Substitutions in a nanobody against protease synthase and sporulation negative regulatory protein pai 1

The target is protease synthase and sporulation negative regulatory protein pai 1 from Companilactobacillus, possibly one domain of it, and the binder is a nanobody.

Target sequence: MENIIECKVSDVKELSEMSIKTFSETFAKDNTEKNMKEFLDGSYNVSALERELKDENSKFYFLIHDGDKAGYLKINLESNLVDLENILEIERIYLLKDYQNHGLGKSLMNYAQNMALDLHKDGICLGVWENNFKAQRFYARQGFKKVGAHDFNLGDSRQTDYTLLKKFAK

Starting binder sequence: QVQLQESGGGLVQAGGSLRLSCAASGTSISEYDPGWYRQAPGKEREFVATIVRKGRLQYADSVKGRFTISRDNAKNTVYLQMNSLKPEDTAVYYCAVKVLGSLPLYYWGQGTQVTVSS

Computed backbone of the complex, before any changes:
């Protein structure tokens, strides 16, 4: 039995723990301990997440599978990733390792897409790190297309984040 | 490389005001969510203020109504106006920009000390 529930500010500690665990499971082997610490300390501490939970533009959701929190979703009602108006952004979509490959990622994606349709959005967008090949394949299967890229520095290494967009039919 | 340089810190009496500046180089701050953070001795770095998507302003509850964040894109600079300062505002203040997209990456400045005397 799966269910998707909105996170409240009172859930911030659990959201922090989920965010840290899912991010670490996804990226730790591809990054130094220093880089991982910078990622986690900047964005996933309780103070940072509380700010995001109070932001009317940001919504967080837990995925519940058989009574367990299996992952989470963060959406933004307005996005800066694309030079288009009225596009919903999926900023974070993650599953715990033990719950991957059970169709639950598609469940979160469908929830976000249905929300975008209910809000009369023209499309949905997201970013994906160039080395996150599993996520890239998943998004391609969901109909997302690459529409941009931006580079950033991670220590001495130059990295690229791809911008993906799925426009809805008019 | 993105570099952020804070200025404007110092010693001020309680009730006083300071204006912090953060000059950015190596990128345009219009591409990011700029913000201010602070760290008091023995405490974790905490959020103070940010300008988020579409120019909306956010503040920590402890500074709301007293601090104002702003930016000047032409000067590639972000500001923090701090009014009605209290001794508990004493900290090193850091400018940061959050990289938009899939990774939770920040570029940080070196910090500027603010000391509020009673």
């Amino acid at each position: 039995m799966e269910n998707i529930i909105e996170c409240k500010v009172s859930d911030v500690k659990e959201l922090s723990e989920m965010s840290i665990k899912t991010f670490s499971e996804t990226f730790a082997k591809d990054n130094t301990e220093k880089n991982m610490k910078e990622f986690l300390d900047g964005s996933y501490n309780v103070s940072a997440l509380e700010r995001e939970l109070k932001d009317e533009n940001s919504k967080f959701y837990f995925l519940i599978h058989d009574g367990d929190k299996a992952g989470y979703l963060k959406i933004n009602l307005e996005s800066n990733l694309v030079d288009l108006e009225n596009i919903l952004e999926i900023e974070r979509i993650y599953l715990l390792k033990d719950y991957q490959n059970h169709g639950l990622g598609k469940s979160l994606m469908n929830y976000a897409q249905n929300m975008a349709l209910d809000l009369h959005k023209d499309g949905i967008c997201l970013g994906v790190w160039e080395n996150n090949f599993k996520a890239q394949r998943f998004y391609a299967r969901q109909g997302f297309k690459k529409v941009g890229a931006h580079d950033f520095n991670l220590g001495d290494s130059r990295q690229t984040d791809y911008t993906l967009l799925k426009k809805f039919a008019k | 490389q993105v570099q952020l340089q804070e200025s404007g810190g110092g010693l001020v009496q309680a009730g006083g005001s300071l204006r912090l500046s953060c000059a950015a180089s190596g990128t345009s701050i219009s591409e990011y969510d700029p913000g201010w953070y602070r760290q008091a001795p023995g405490k974790e770095r905490e959020f103070v203020a940010t300008i988020v998507r579409k120019g909306r302003l956010q503040y920590a509850d402890s500074v709301k109504g007293r601090f104002t964040i702003s930016r000047d894109n032409a000067k590639n600079t972000v500001y923090l106006q701090m009014n009605s300062l209290k001794p508990e505002d004493t900290a090193v203040y850091y400018c940061a920009v959050k990289v938009l997209g899939s990774l939770p990456l920040y570029y940080w400045g070196q910090g500027t000390q603010v000391t509020v005397s009673s």

Structures and effects alike were computed: each effect reflects how a structure prediction model rated the interface, and none has been confirmed by experiment. Residues are numbered sequentially along each chain as shown, not by an antibody scheme.

Against the target, the substitution L105→F in the starting binder, the first reference, was predicted to make for a binder neither better nor worse. Residue 105 lies in CDR3, where the leucine packed against the target's F39 and F152. The phenylalanine kept both neighbours and also reached the target's N153 and L154. The added aromatic surface probably brought little because the leucine already filled the greasy part of this site. The reference kept L105.

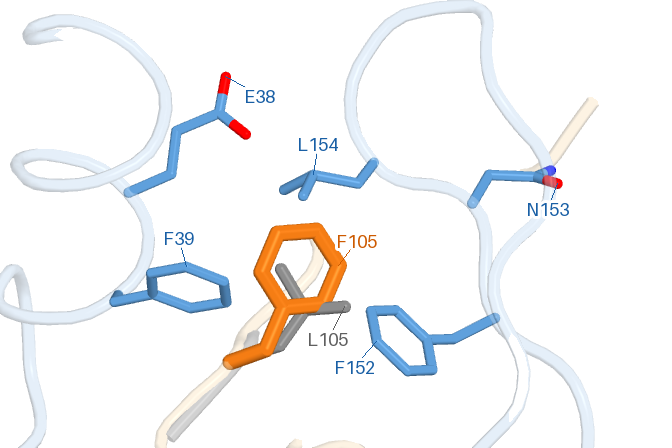
L105→F in CDR3, with the old side chain in gray, the new one in orange and the target's E38, F39, F152, N153 and L154 in blue. The close-ups each come from a single predicted structure, whose polar contacts are dashed; the text follows the consensus of the predictions, so the two can differ.

With E31→N, the binder was predicted to hold the target more firmly than the reference. Position 31 is in CDR1, and neither the glutamate nor the asparagine made a lasting contact with the target in this comparison. Elsewhere, the binder's Y107 came to pack on the target's N153, while Q58 lost a hydrogen bond to the target's R51. These small exchanges do not explain the gain. The substitution removed a negative charge, but the contacts do not show whether that was the cause. N31 was carried forward.

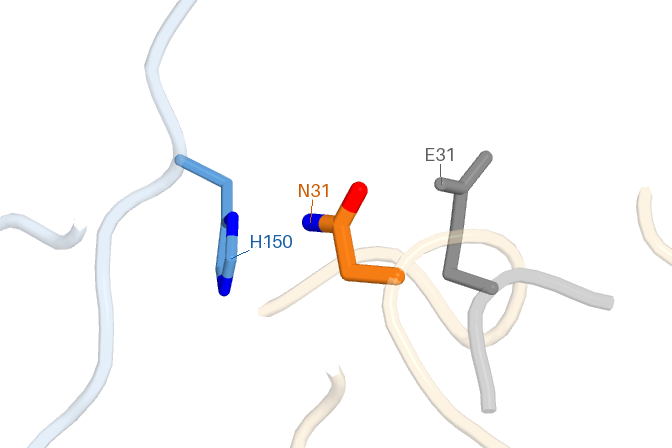
E31→N in CDR1, shown with the target's H150.

The variant combining V52→T, V99→Y and Y106→Q was predicted to be a stronger binder than the reference. In CDR2, V52 had only grazed the target's D55 and N80, and T52 still grazed N80. In CDR3, V99 had packed on the target's F152; Y99 kept that contact, added packing on D161 and formed a hydrogen bond to it. Y106 had rested on the target's G42 and S43, whereas Q106 packed on F39. The whole binder also shifted: R53 gave up its packing on N80 and its salt bridges with E89 and E91, while Q1, V2 and T27 found new contacts with the target's N153 or D156. A tyrosine can offer both an aromatic face and a polar group, which may suit the mixed surface around F152 and D161, but the three substitutions were made together and none can be credited alone. All three were carried forward.

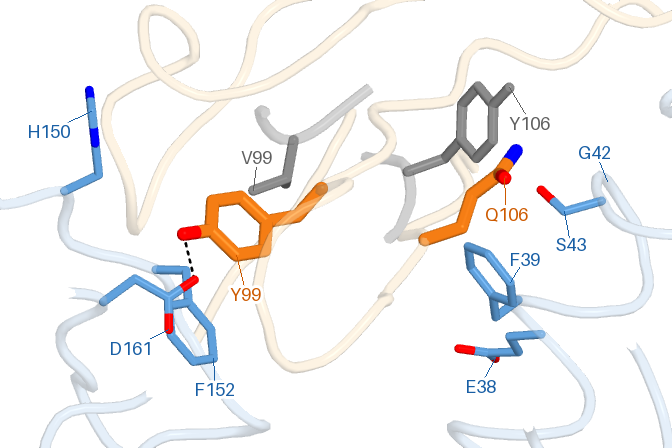
V99→Y and Y106→Q in CDR3, with the target's E38, F39, G42, S43, H150, F152 and D161.

The L103→F variant was predicted to bind the target more tightly than the reference. In CDR3, L103 had packed on the target's F27, F152 and L154. F103 kept these and added D30, N31 and W129. Its larger, aromatic side chain probably covers more of this largely hydrophobic patch. The surroundings changed too: the binder's D33 gained a hydrogen bond to the target's N80, and R53 formed hydrogen bonds with N80 through both its backbone and its side chain. In exchange, R53 left H150, and K98 lost a hydrogen bond to the backbone of G42. F103 was carried forward.

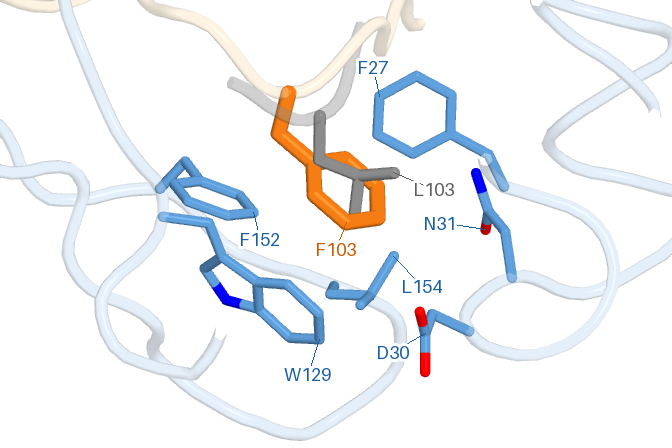
L103→F in CDR3, with the target's F27, D30, N31, W129, F152 and L154.

Against the target, S102→F was predicted to make for a worse binder. S102, in CDR3, packed on the target's G127, and its side chain formed hydrogen bonds to D161 and to the backbone of W129; its own backbone also bonded to D161. F102 kept only the backbone bond and packed instead on the target's F27, V128 and W129. More hydrophobic contact apparently did not repay the lost polar bonds, though the binder's D33 and the backbone of R53 also lost their bonds to N80. S102 stayed in the reference.

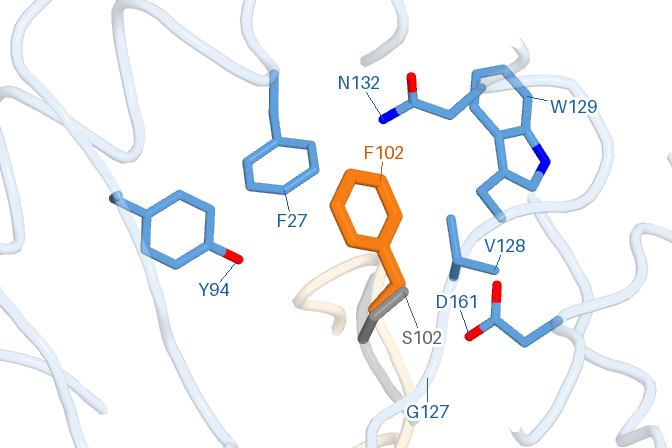
S102→F in CDR3, with the target's F27, Y94, G127, V128, W129, N132 and D161.

With R53→L, K98→L and G101→K together, the binder was predicted to hold the target far less firmly. R53, in CDR2, had packed on the target's N80, bonded to it through backbone and side chain, and formed a salt bridge with D83; L53 retained only the packing. In CDR3, K98 had packed on F39 and bonded to S43, although it sat near the like-charged R92; L98 kept only F39. K101 gained packing on L81 and a salt bridge with E89. One new charge pair probably could not replace the polar contacts lost elsewhere, but the share of each substitution is unknown. The reference was unchanged.

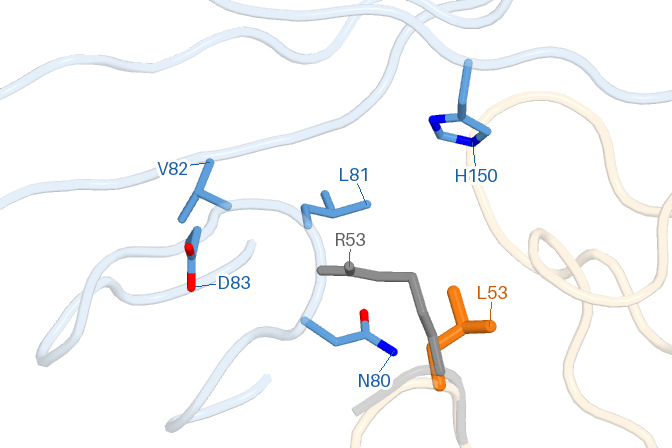
R53→L in CDR2, with the target's N80, L81, V82, D83 and H150.

The variant with R53→E, R56→E and G101→L was predicted to be a much weaker binder than the reference. Both arginines are in CDR2, where R53 paired with the target's D83 and R56 with D55. The model could not place this variant reliably, so its new contacts cannot be described. Glutamates facing those aspartates would be expected to repel them, which plausibly accounts for much of the loss. What L101 did in CDR3 cannot be separated out. None of the three was kept.

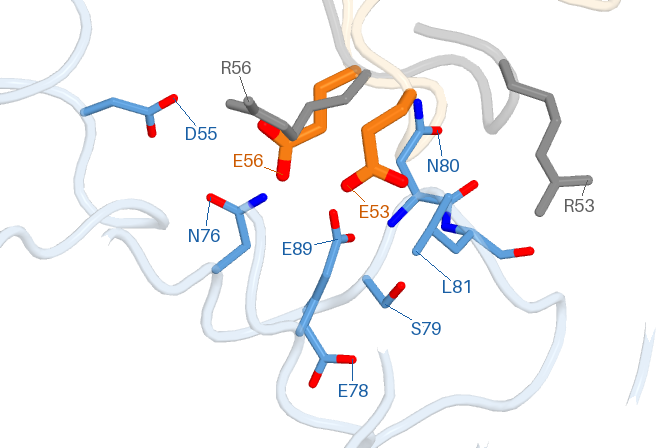
R53→E and R56→E in CDR2, laid onto the reference's pose, with the target's D55, N76, E78, S79, N80, L81 and E89.

The P104→M variant was predicted to bind the target far less tightly than the reference. P104, in CDR3, packed on three target phenylalanines, F23, F27 and F39. M104 lost F27 but touched Y44, R92 and Y94 as well as F23 and F39. A longer list of neighbours therefore came with a much poorer prediction. The longer side chain may fit this site less well than the compact proline, and the binder's D33 and the backbone of R53 also let go of N80. The contacts alone do not explain so large a drop. P104 stayed.

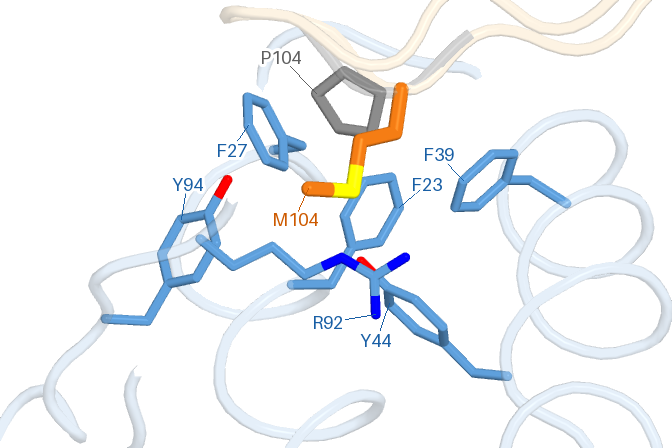
P104→M in CDR3, with the target's F23, F27, F39, Y44, R92 and Y94.

Against the target, G101→N, P104→Y and Y107→M together were predicted to make for a far worse binder. All three positions are in CDR3. In the reference, G101 merely skimmed the target's L81 and D161, P104 packed on the phenylalanines, and the Y107 side chain bonded to the backbone of N153. Methionine has no hydroxyl with which to keep that last bond, a likely cost. No dependable arrangement was predicted, however, so the loss cannot be divided among the three. The reference was retained.

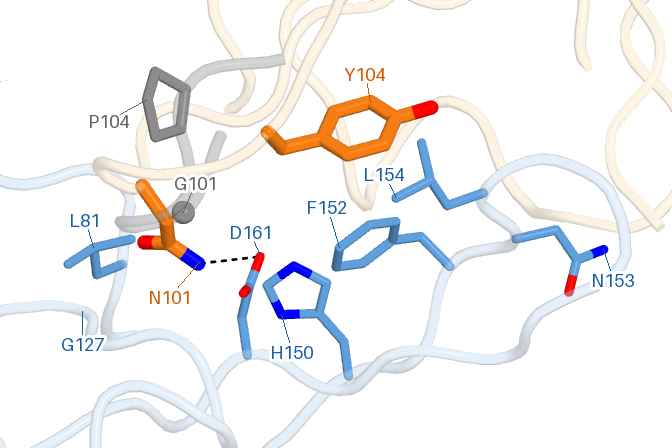
P104→Y and G101→N in CDR3, with the target's L81, G127, H150, F152, N153, L154 and D161.

With L100→I, the binder was predicted to hold the target about as firmly as before. L100, in CDR3, packed on the target's H150; I100 did the same and also reached L81. The two side chains are equally hydrophobic in character and nearly equal in size, which fits the small effect. The reference kept L100.

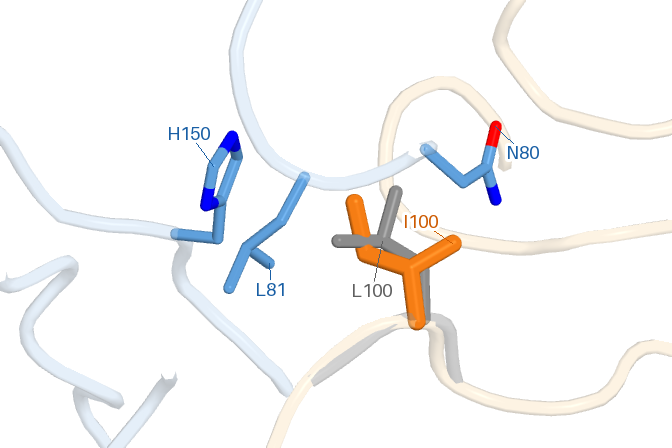
L100→I in CDR3, with the target's N80, L81 and H150.

The variant with P104→Y alone was predicted to be a much weaker binder than the reference. Y104 still packed on the target's F23 and F39, lost F27, and added Y44 and R92. Elsewhere, the binder's N31 came away from H150, D33 lost its bond to N80, and T27 no longer packed on N153. As with methionine, a bulkier side chain seems poorly suited here, even an aromatic one among phenylalanines. This substitution by itself was enough for a large predicted loss, whatever its partners had contributed earlier. P104 remained.

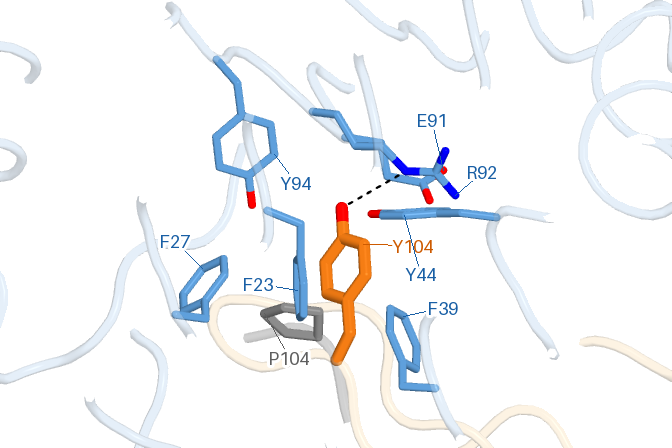
P104→Y in CDR3, with the target's F23, F27, F39, Y44, E91, R92 and Y94.

The variant with G26→R, Y99→F and L100→V was predicted to bind the target about as tightly as the reference. In CDR1, G26 had a backbone hydrogen bond to the target's N153, which R26 lost. In CDR3, Y99 had packed on H150, D151, F152 and D161 and bonded to the backbone of H150; F99 kept all the packing except D151 but, without a hydroxyl, lost the bond. V100 packed on N80, L81 and H150 and gained a backbone bond to H150. Retained aromatic packing may have offset the lost polarity at 99, though compensation among the three cannot be excluded. The reference was not altered.

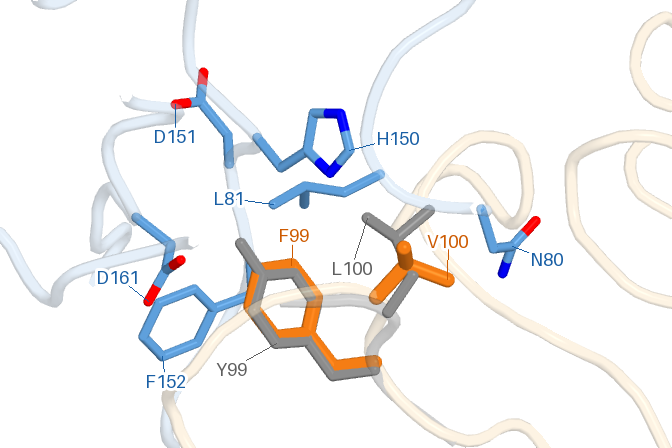
Y99→F and L100→V in CDR3, with the target's N80, L81, H150, D151, F152 and D161.

Against the target, R56→V was predicted to make for a far worse binder. In CDR2, R56 formed a salt bridge with the target's D55; V56 made no lasting contact at all. An uncharged side chain cannot replace that pairing, the most likely reason for the loss. The disturbance also spread: R53 turned from N80 to H150, and D33 lost its bond to N80. R56 was kept.

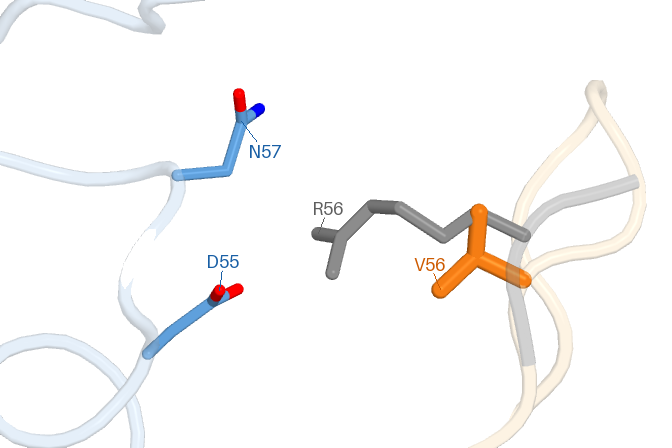
R56→V in CDR2, with the target's D55 and N57.

With D33→T, Y99→R and S102→G, the binder was predicted to hold the target less firmly. D33, in CDR1, lost its hydrogen bond to the target's N80 when it became threonine. In CDR3, R99 formed a salt bridge with D161 and packed on F152, but no longer touched H150 or D151. G102 kept its backbone bond to D161 and lost every side-chain contact. The new charge pair apparently did not make up for the combined losses, which cannot be apportioned. The reference stood.

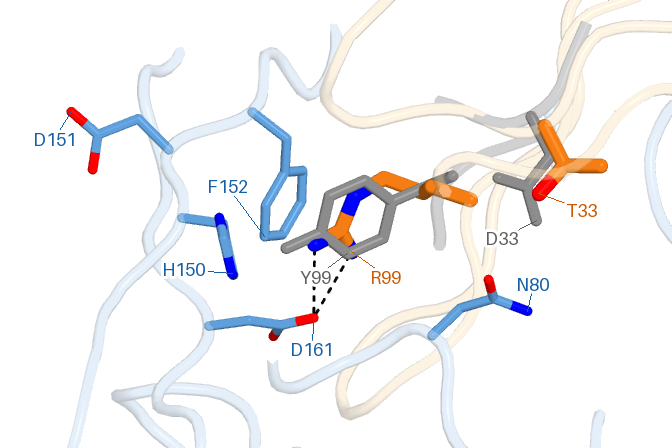
Y99→R in CDR3 and D33→T in CDR1, with the target's N80, H150, D151, F152 and D161.

The D33→L variant was predicted to be a weaker binder than the reference. L33 made no lasting contact, so the bond to the target's N80 disappeared. Nearby, R53 lost its salt bridge with D83, and the backbone of K54 lost its bond to N80. A hydrophobic side chain cannot satisfy a polar partner such as N80, which probably explains part of the decline. D33 was retained.

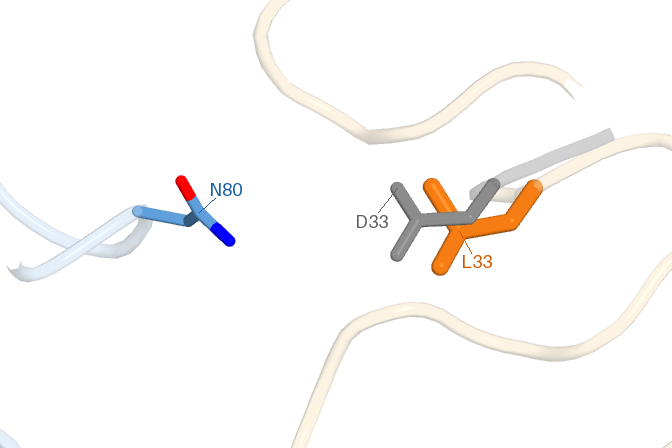
D33→L in CDR1, with the target's N80.

The G26→Y variant was predicted to bind the target about as tightly as the reference. Y26 lost the backbone bond to the target's N153 and only brushed against that residue, while T27 beside it stopped packing there. These contacts at the edge of CDR1 therefore seem to contribute little. G26 stayed.

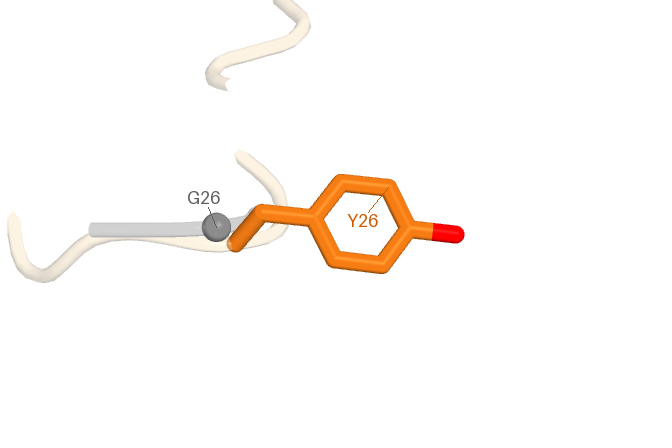
G26→Y in CDR1, where no target residue lies close enough to be drawn.

Against the target, L100→T, S102→A and F103→W together were predicted to make for a worse binder. In CDR3, T100 left H150 and barely met E91. A102 kept the backbone bond to D161 but, lacking a hydroxyl, lost the side-chain bonds to D161 and the backbone of W129. W103 kept most of the phenylalanine's neighbours, missing only N31. The lost polar contacts at 102 are a plausible cause, but the three effects are not separable. The reference was kept.

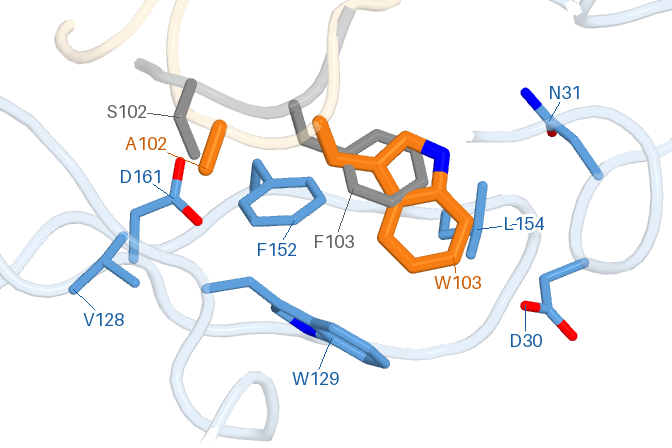
F103→W and S102→A in CDR3, with the target's D30, N31, V128, W129, F152, L154 and D161.

With G26→N, S102→D and F103→L, the binder was predicted to hold the target less firmly. N26 preserved the backbone bond to N153. D102 was well connected, with backbone bonds to Y94 and D161 and side-chain bonds to N132 and the backbone of W129, yet it placed a negative charge near the acidic D161. L103 lost D30, N31 and F152. The smaller side chain at 103 probably cost packing, although its share is uncertain. None of these substitutions was adopted.

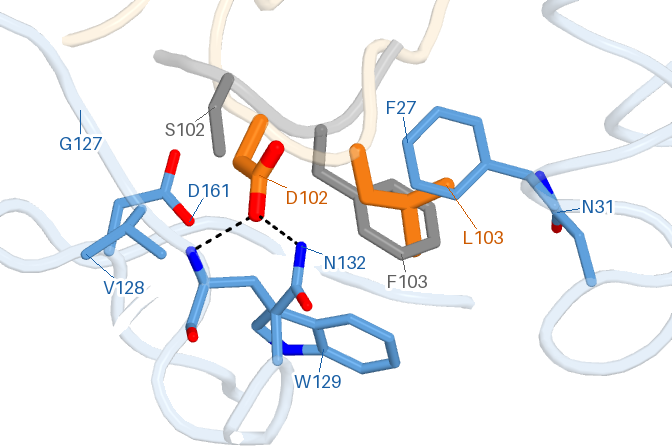
S102→D and F103→L in CDR3, with the target's F27, N31, G127, V128, W129, N132 and D161.

The best design overall was therefore the one carrying E31→N, V52→T, V99→Y, L103→F and Y106→Q, predicted to bind far better than the starting binder.

Final binder sequence: QVQLQESGGGLVQAGGSLRLSCAASGTSISNYDPGWYRQAPGKEREFVATITRKGRLQYADSVKGRFTISRDNAKNTVYLQMNSLKPEDTAVYYCAVKYLGSFPLQYWGQGTQVTVSS

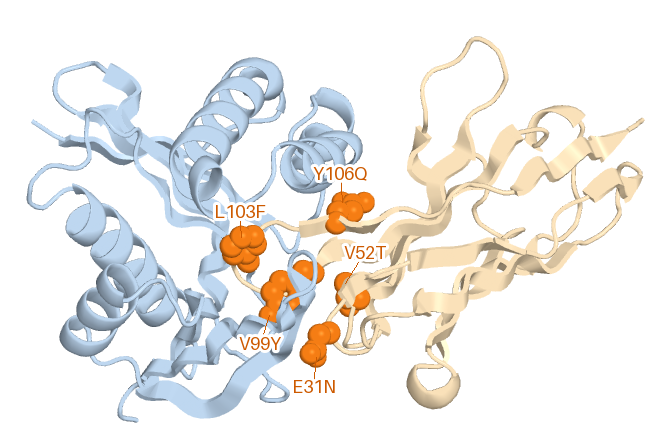
The whole final complex, with the target in pale blue, the binder in pale orange and the side chains that differ from the start as orange spheres.

The predictions favor a binder that presents a hydrophobic CDR3 to this target and anchors CDR2 with positive charge. At 103, phenylalanine is favored over leucine for the patch formed by the target's F27, W129, F152 and L154; tryptophan was tried only in company. At 104, proline is strongly favored beside F23, F27 and F39, since both methionine and tyrosine alone brought large predicted losses. Positions 100 and 105 appear tolerant of similar hydrophobic side chains.

In CDR2, arginine at 56 is strongly favored opposite the target's D55. Arginine at 53, near N80 and D83, also looks valuable, but it was changed only alongside other residues. In CDR1, aspartate at 33 is favored for its bond to N80, asparagine is preferred to glutamate at 31, and position 26 is permissive.

At 102, a small polar serine is favored near W129 and D161: phenylalanine alone was worse, and alanine, glycine and aspartate appeared only in weaker combinations. An aromatic residue at 99 suits the surface around H150 and F152, with the hydroxyl perhaps dispensable. The clearest things to avoid are losing the positive charge at 56, replacing the proline at 104, and trading the polar contacts of 33 or 102 for hydrophobic bulk. Changes at 98, 101 and 107 came only in poor combinations, so caution there is sensible but unproven.